# Reading a Minibinder Interface, Side Chain by Side Chain

The starting design is an 88-residue helical minibinder that rests on the strands of a bacterial cytoplasmic protein, or possibly one domain of it.

Target: MSIHADPVKVAPQMYKALLENQRVRVLEARVKPGVTAPMHSHPGSVVYFLADSKAKFTFPDGKTEVIEAKAGHVMWFDHLAHSVEDLGTHEAHVLIIELKH

Starting design: SSSFSFFANLTAKKMAAYLARFLEALEKGDDAEGLYDDFKKDFGEILQAITGKSPEELDKELKEAFKNPKSALTFLAEFLADFLEANS

Predicted complex (target, then binder):
């Protein structure tokens, strides 16, 4: 899987584009417990957590990071590529606002 | 950027909360018009500062945007982008 893969193309069952224009793309992402979203990338983005979430990110160099957040939390992510495994007991559910410029 | 000022962080949280409410309305097939007054109260002054538009121009645009959840979501996502650019 390419480290520059579009999440909507490589994991359409997990990433849904809600809207897109020249400046932004808004994705809704759902990952079931124990499931891994395969390697994909995002530009710089704001992530709003719609549900309590615990996930393991795996980066192209093989390093990992565990991210834990409560519903309502907001994070900024610089451009990245990663796979995402849901470590939680509930479906991970996030709104991702990708900034194209 | 990777970090925000306290004010910018708090404002981004409020914007994201509205995005979540608009997403819920879109999924349920509800309208977004009930959120118009609350949004205008929370962000009217910030929108005027960022856009340079008069209160009357913004009121018109907000009413149009908030007629349905998809246009409201689009408006807010673009506003968030503008806000982050102005505060980066």
């Amino acid at each position: 899987m390419s480290i520059h893969a579009d999440p909507v193309k490589v994991a359409p069952q997990m990433y849904k584009a809600l809207l897109e224009n020249q400046r932004v793309r808004v994705l809704e992402a759902r990952v079931k417990p124990g499931v891994t979203a395969p390697m994909h990338s995002h530009p710089g983005s704001v992530v709003y957590f719609l549900a309590d979430s615990k996930a393991k990110f795996t980066f192209p160099d093989g390093k990992t990071e565990v991210i834990e957040a409560k519903a309502g939390h907001v994070m900024w992510f610089d451009h990245l590529a990663h796979s995402v495994e849901d470590l939680g007991t509930h479906e991970a559910h996030v709104l991702i606002i990708e900034l194209k410029h | 950027s990777s970090s925000f000022s306290f004010f910018a962080n708090l404002t981004a949280k409020k914007m994201a909360a509205y995005l979540a409410r608009f997403l819920e309305a879109l999924e349920k097939g509800d309208d977004a018009e009930g959120l118009y007054d609350d949004f205008k109260k929370d962000f009217g002054e910030i929108l005027q500062a960022i856009t340079g538009k008069s209160p009357e121009e913004l009121d018109k645009e907000l009413k149009e945007a908030f007629k349905n959840p998809k246009s409201a979501l689009t408006f807010l996502a673009e506003f968030l982008a503008d806000f982050l650019e102005a505060n980066s």

The binder's first helix lies against target Tyr48, Val74, Trp76 and Ile97. Its fourth helix covers target Leu18, Leu19 and Val46, hydrogen-bonds to Asn21 and forms salt bridges with Arg23. Every structure and binding verdict here comes from computation, not experiment.

## Trial 1: K13Q and F22L

Binder Lys13 rests on target Val74, while Phe22 has no steady target contact. Would we regret ordering this pair of replacements?

Result: No, predicted binding improves greatly, and both are kept. Gln13 only grazes target Gly72, and Leu22 makes no steady contact. Nearby, binder Met15 gains target Tyr48 and binder Ala16 gains Gly72, while contacts with target Ile97 fade. The helix may settle differently, but neither replacement can be credited alone.

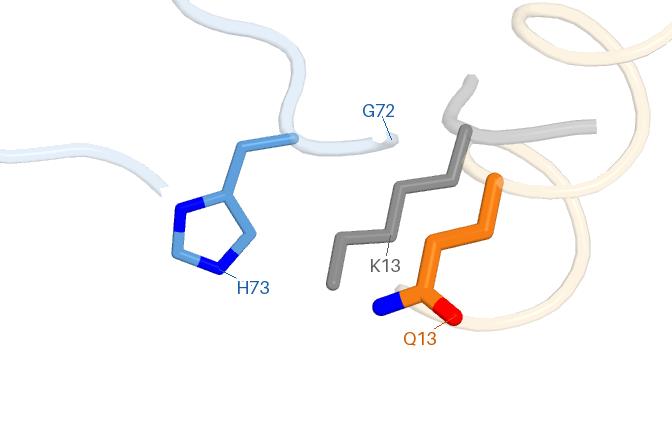
K13Q near target Gly72 and His73, with the old binder laid onto the new pose, the old side chain gray, the new one orange and target residues blue. These views use one predicted model apiece and draw its polar contacts as dashes; the text goes by what most predictions agree on, which may be fewer bonds.

## Trial 2: L23R and L84H

Binder Leu23 touches target Leu18, and binder Leu84 lies on target Trp76 and Leu99. Do these replacements reduce the binder's hold?

Result: No, the modelled hold becomes much firmer, and both carry forward. Binder Arg23 meets target His93 and Leu95 and forms a salt bridge with Glu28, despite nearby Arg30. His84 keeps the leucine's partners. A repulsion between binder Glu27 and target Glu28 also disappears, so better charge pairing may contribute.

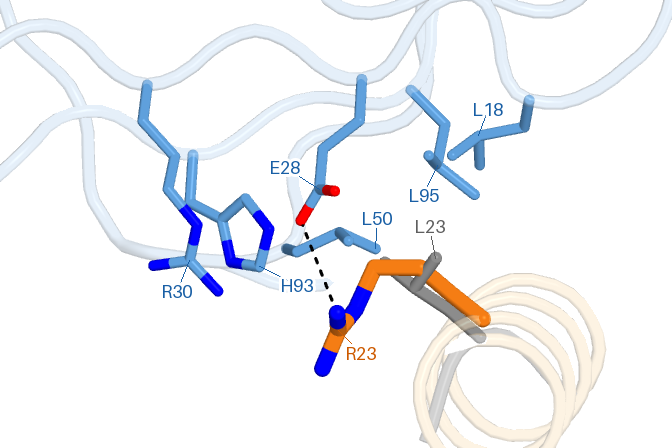
L23R among target Leu18, Glu28, Arg30, Leu50, His93 and Leu95.

## Trial 3: H84V

Binder His84 sits against target Trp76 and Leu99. Does valine here weaken or strengthen binding?

Result: Neither; predicted binding is about steady, and His84 stays. Valine reaches the same two residues, suggesting that this spot accepts quite different side chains.

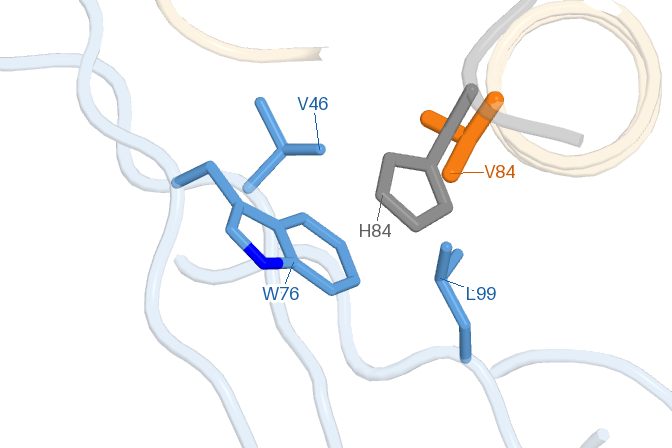
H84V beside target Val46, Trp76 and Leu99.

## Trial 4: L73V

Binder Leu73 touches target Leu19. With valine instead, does the design lose or gain affinity against the best design so far?

Result: It loses a great deal of predicted affinity, and Leu73 stays. No reliable pose emerges. Valine is shorter and less suited to helices, so lost reach or a disturbed helix could be responsible.

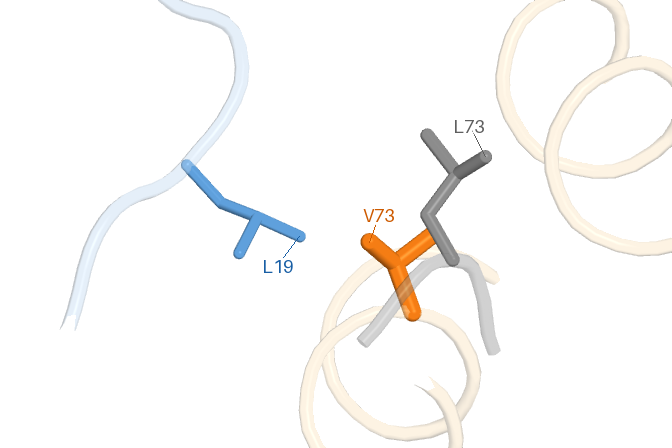
L73V beside target Leu19.

## Trial 5: L19I and R23L

Binder Leu19 rests on target Tyr48, and binder Arg23 contacts target Glu28, His93 and Leu95. Is this pair an order we would regret?

Result: No, computed binding improves, and both are adopted. Ile19 keeps Tyr48 and adds target Leu50 and Leu95. Leu23 still touches Glu28 and Leu95, giving up the salt bridge but also the repulsion from target Arg30. Broader nonpolar packing may explain the gain; the salt bridge appears dispensable in this combination.

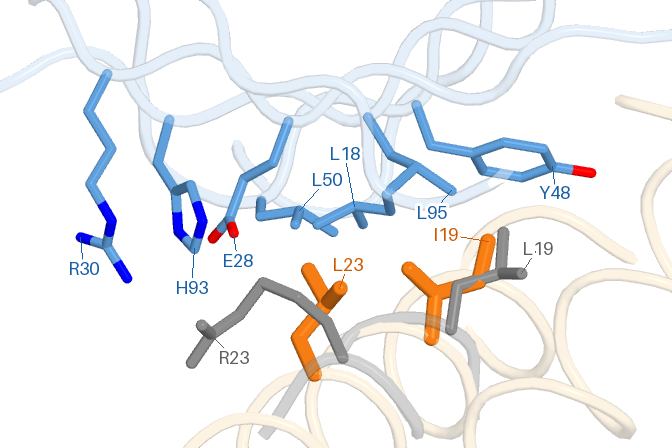
R23L and L19I among target Leu18, Glu28, Arg30, Tyr48, Leu50, His93 and Leu95.

## Trial 6: L23K and E78D

Binder Leu23 lies against target Glu28 and Leu95, and binder Glu78 hydrogen-bonds to target Asn21. Do lysine and aspartate loosen the hold?

Result: Yes, the predicted hold is much reduced, and both are dropped. Lys23 forms a salt bridge with Glu28 but sits near target Arg30. Asp78 still bonds to Asn21, yet the pose shifts and binder Met15 loses target Tyr48. The shorter acid may keep its bond only by pulling the binder out of place, though lysine could share the blame.

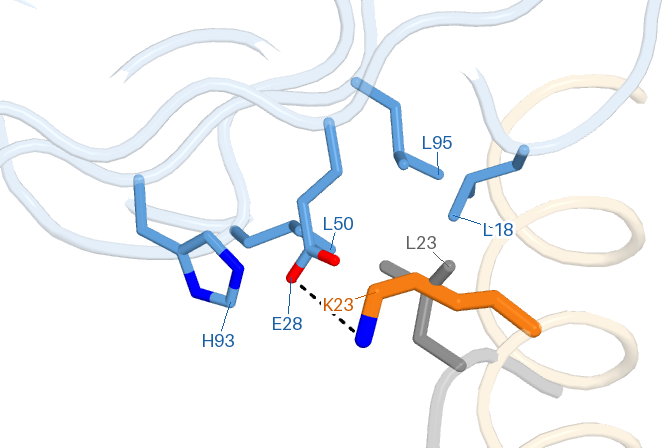
L23K among target Leu18, Glu28, Leu50, His93 and Leu95.

## Trial 7: S2I

Binder Ser2, at the start of the first helix, has no steady target contact. Does isoleucine weaken or strengthen binding?

Result: It weakens modelled binding, so Ser2 remains. Ile2 reaches target Phe77, but binder Phe4 loses target Val46 and binder Gln13 loses Gly72. The new contact may draw the helix away from more useful ones.

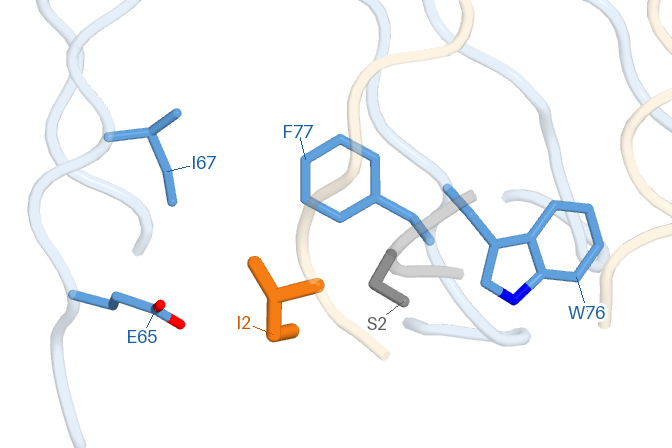
S2I near target Glu65, Ile67, Trp76 and Phe77, with the old binder laid onto the new pose.

## Trial 8: A8G and K70R

Binder Ala8 just brushes target Val74, and binder Lys70 lies on target Leu19. Is affinity lost or gained with these replacements?

Result: Predicted affinity falls sharply, and neither is kept. Arg70 retains Leu19 and adds a hydrogen bond to the backbone of target Leu18. Gly8 has no steady contact, and binder Phe4, Ala12 and Gln13 each lose a partner. Glycine's flexibility may unsettle the first helix, although the two effects cannot be separated.

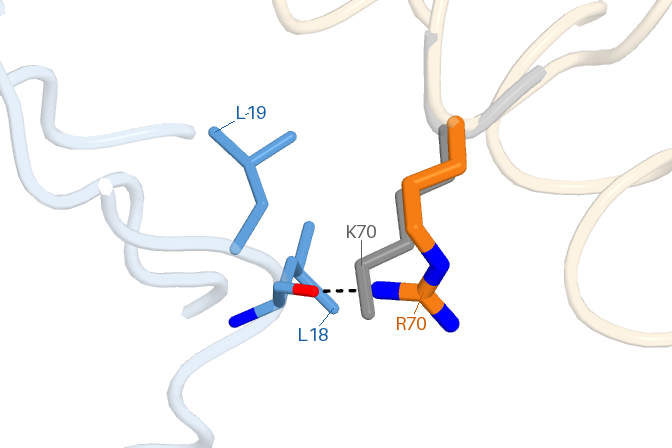
K70R beside target Leu18 and Leu19.

## Trial 9: A20V and A77V

Binder Ala20 has no steady target contact, while Ala77 sits against target Val24. Would we regret ordering valine at both?

Result: Probably; predicted binding gets far worse, and the alanines stay. The model finds no convincing pose. Branched side chains may crowd a close fit or strain the helices, at either position.

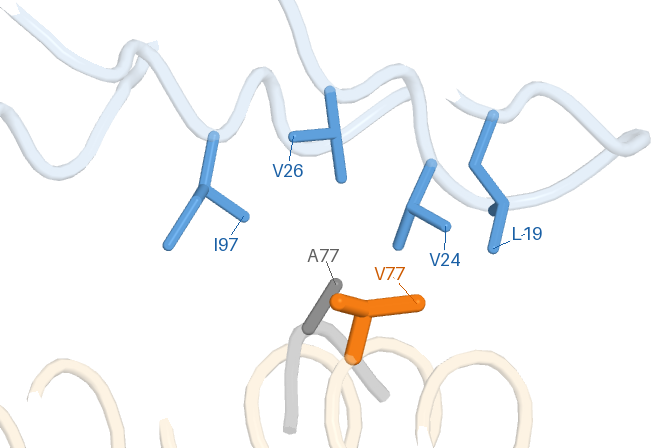
A77V among target Leu19, Val24, Val26 and Ile97.

## Trial 10: F4A and E78A

Binder Phe4 touches target Val46, and binder Glu78 bonds to target Asn21. Does trimming both to alanine reduce the hold?

Result: Yes, the computed hold drops steeply, with no dependable pose, and both are discarded. Removing an aromatic ring and a hydrogen-bonding group together plausibly loosens both contacting helices.

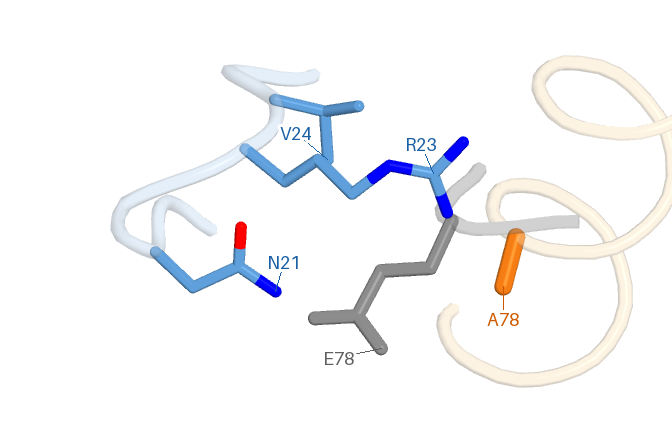
E78A near target Asn21, Arg23 and Val24.

## Trial 11: A8I

Binder Ala8 makes only glancing contact with target Val74. Does isoleucine weaken or strengthen binding?

Result: It strengthens predicted binding greatly and joins the best design so far. Ile8 packs against Val74, and binder Ala12 gains target His73. The larger nonpolar side chain probably fills space that alanine leaves open, and here the credit belongs to one replacement.

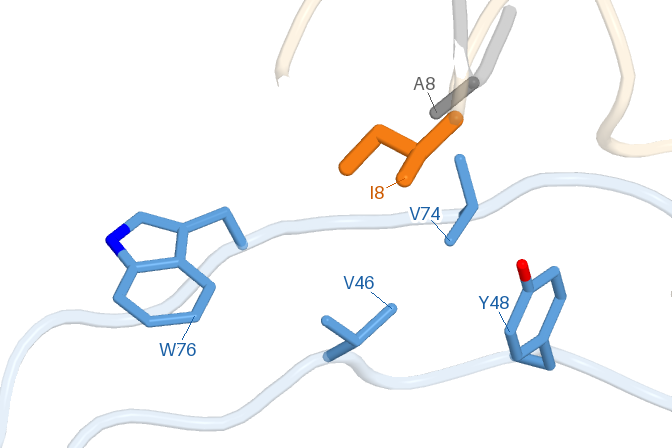
A8I among target Val46, Tyr48, Val74 and Trp76.

## Trial 12: L73D and D82S

Binder Leu73 now only skims target Leu18, Leu19 and Leu95, while binder Asp82 forms a salt bridge with target Arg23. Does this variant lose or gain affinity?

Result: It loses heavily in computed affinity, has no trustworthy pose and is set aside. Aspartate brings a charge near leucines, and serine cannot form the salt bridge. Either could hurt, though the valine result also suggests that position 73 needs leucine's shape.

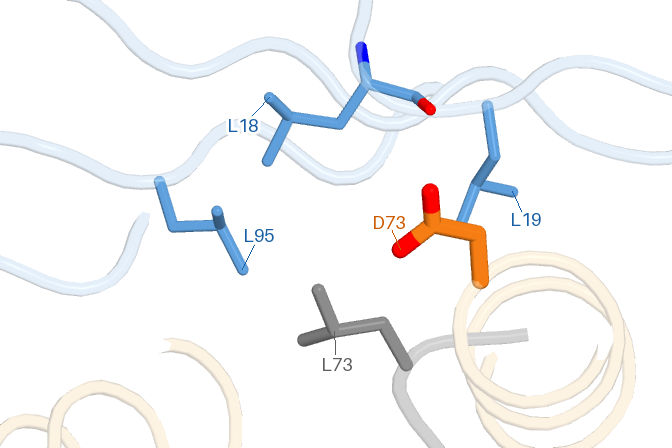
L73D near target Leu18, Leu19 and Leu95, with the variant laid onto the earlier design's pose.

## Trial 13: N9L and I19R

Binder Asn9 grazes target Val74, and binder Ile19 nestles against target Tyr48, Leu50 and Leu95. Would ordering these replacements be cause for regret?

Result: Probably; modelled binding is far worse, and neither survives. No pose is reliable. Burying arginine's charge in a nonpolar patch is a likely cost, but Leu9 may contribute.

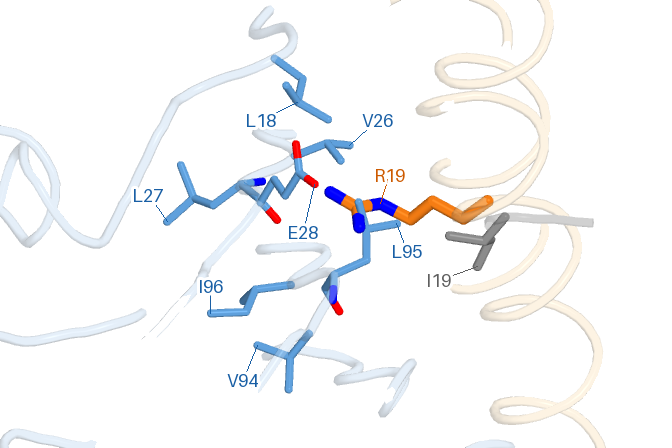
I19R near target Leu18, Val26, Glu28 and Leu95, with the variant laid onto the earlier design's pose.

## Trial 14: E78Q and L80W

Binder Glu78 bonds to target Asn21, and binder Leu80 rests on target Val46. Do glutamine and tryptophan reduce the hold?

Result: Yes, the predicted hold is far weaker, and both are rejected. The binder's placement becomes uncertain. Tryptophan may be too bulky, while glutamine removes a negative charge near target Arg23.

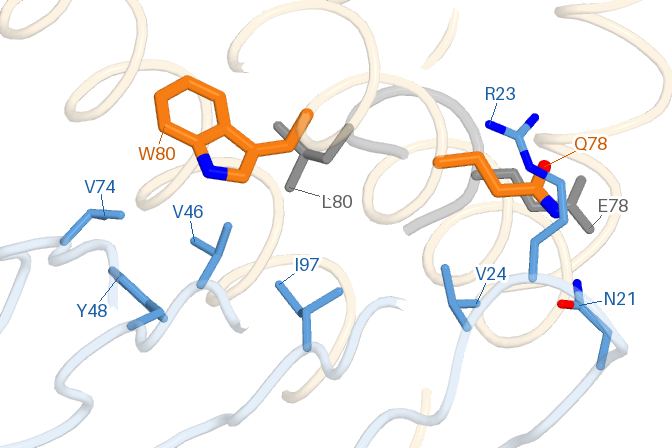
L80W and E78Q among target Asn21, Arg23, Val24, Val46, Tyr48, Val74 and Ile97.

## Trial 15: E78D

Binder Glu78 reaches target Asn21 with a hydrogen bond. Does aspartate alone weaken or strengthen binding?

Result: It weakens predicted binding severely, leaving no credible pose, so Glu78 stays. The charge is unchanged and the side chain is one carbon shorter, which suggests that reach matters. This replacement could also account for the loss in trial 6.

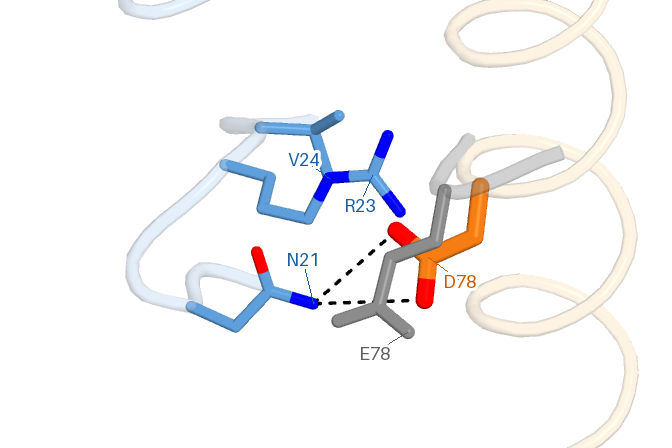
E78D near target Asn21, Arg23 and Val24.

## Trial 16: M15Y

Binder Met15 lies against target Tyr48. Does tyrosine bring a loss or a gain in affinity?

Result: A large predicted loss, so Met15 is retained. Tyr15 hardly meets Tyr48, the backbone hydrogen bond between binder Gln13 and target Gly72 vanishes, and binder Glu27 again approaches target Glu28. A rigid ring probably cannot follow the surface as flexible methionine does.

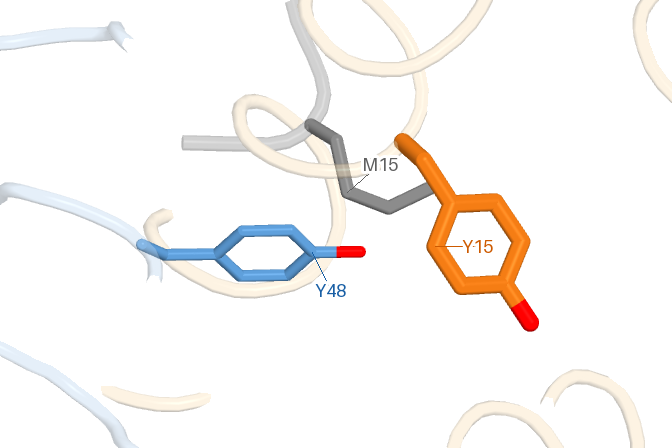
M15Y beside target Tyr48.

## Trial 17: N9F and M15I

Binder Asn9 lightly touches target Val74, and binder Met15 covers target Tyr48. Would we regret ordering this pair?

Result: Probably; computed binding is much worse, and both are abandoned. Phe9 reaches target Trp76, but Ile15 has no steady contact, and binder Phe4 and Ala12 lose partners. Isoleucine may lack methionine's reach, or Phe9 may displace the helix.

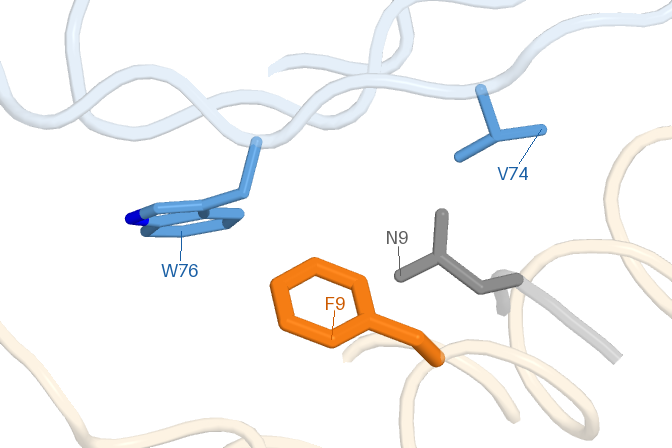
N9F beside target Val74 and Trp76.

## What this target wants

The best design overall comes from trial 11. It carries A8I, K13Q, L19I, F22L and L84H, with position 23 back at leucine. Its modelled interface is confident, and its predicted binding far exceeds that of the start.

Final design: SSSFSFFINLTAQKMAAYIARLLEALEKGDDAEGLYDDFKKDFGEILQAITGKSPEELDKELKEAFKNPKSALTFLAEFLADFHEANS

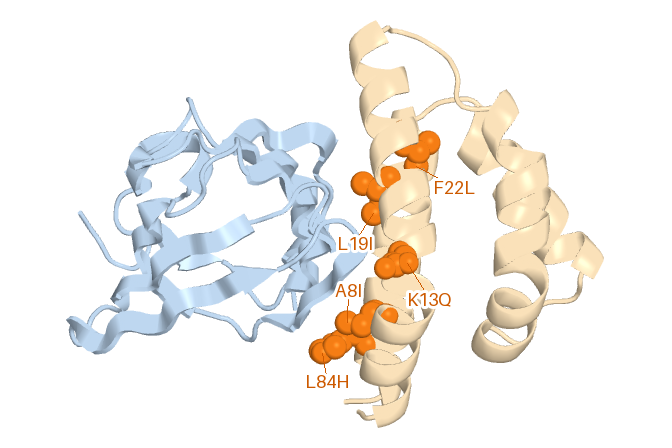
The whole final complex, with the target pale blue, the binder pale orange and side chains that differ from the start as orange spheres.

On the binder's first helix, the predictions favor well-fitted nonpolar side chains: Phe4 on target Val46 and Trp76, Ile8 on Val74, flexible Met15 on Tyr48, Ile19 on Tyr48, Leu50 and Leu95, and Leu23 on Glu28 and Leu95. Single replacements give the clearest support for Ile8 and Met15.

On the fourth helix, they favor leucine at 73 and the full length of Glu78 toward target Asn21. The best design also keeps small Ala77 against target Val24, Leu80 against Val46, and Asp82 and Glu85 paired with target Arg23. Binder position 84 accepts histidine or valine.

The predictions argue against shortening binder residues 73 or 78, placing a tyrosine ring at 15 or putting isoleucine at 2. Paired trials add more tentative warnings against charge at 19 or 73, glycine at 8 and extra bulk at 77 or 80. A new contact appears worthwhile only when the binder keeps its fit across the rest of the target's strands.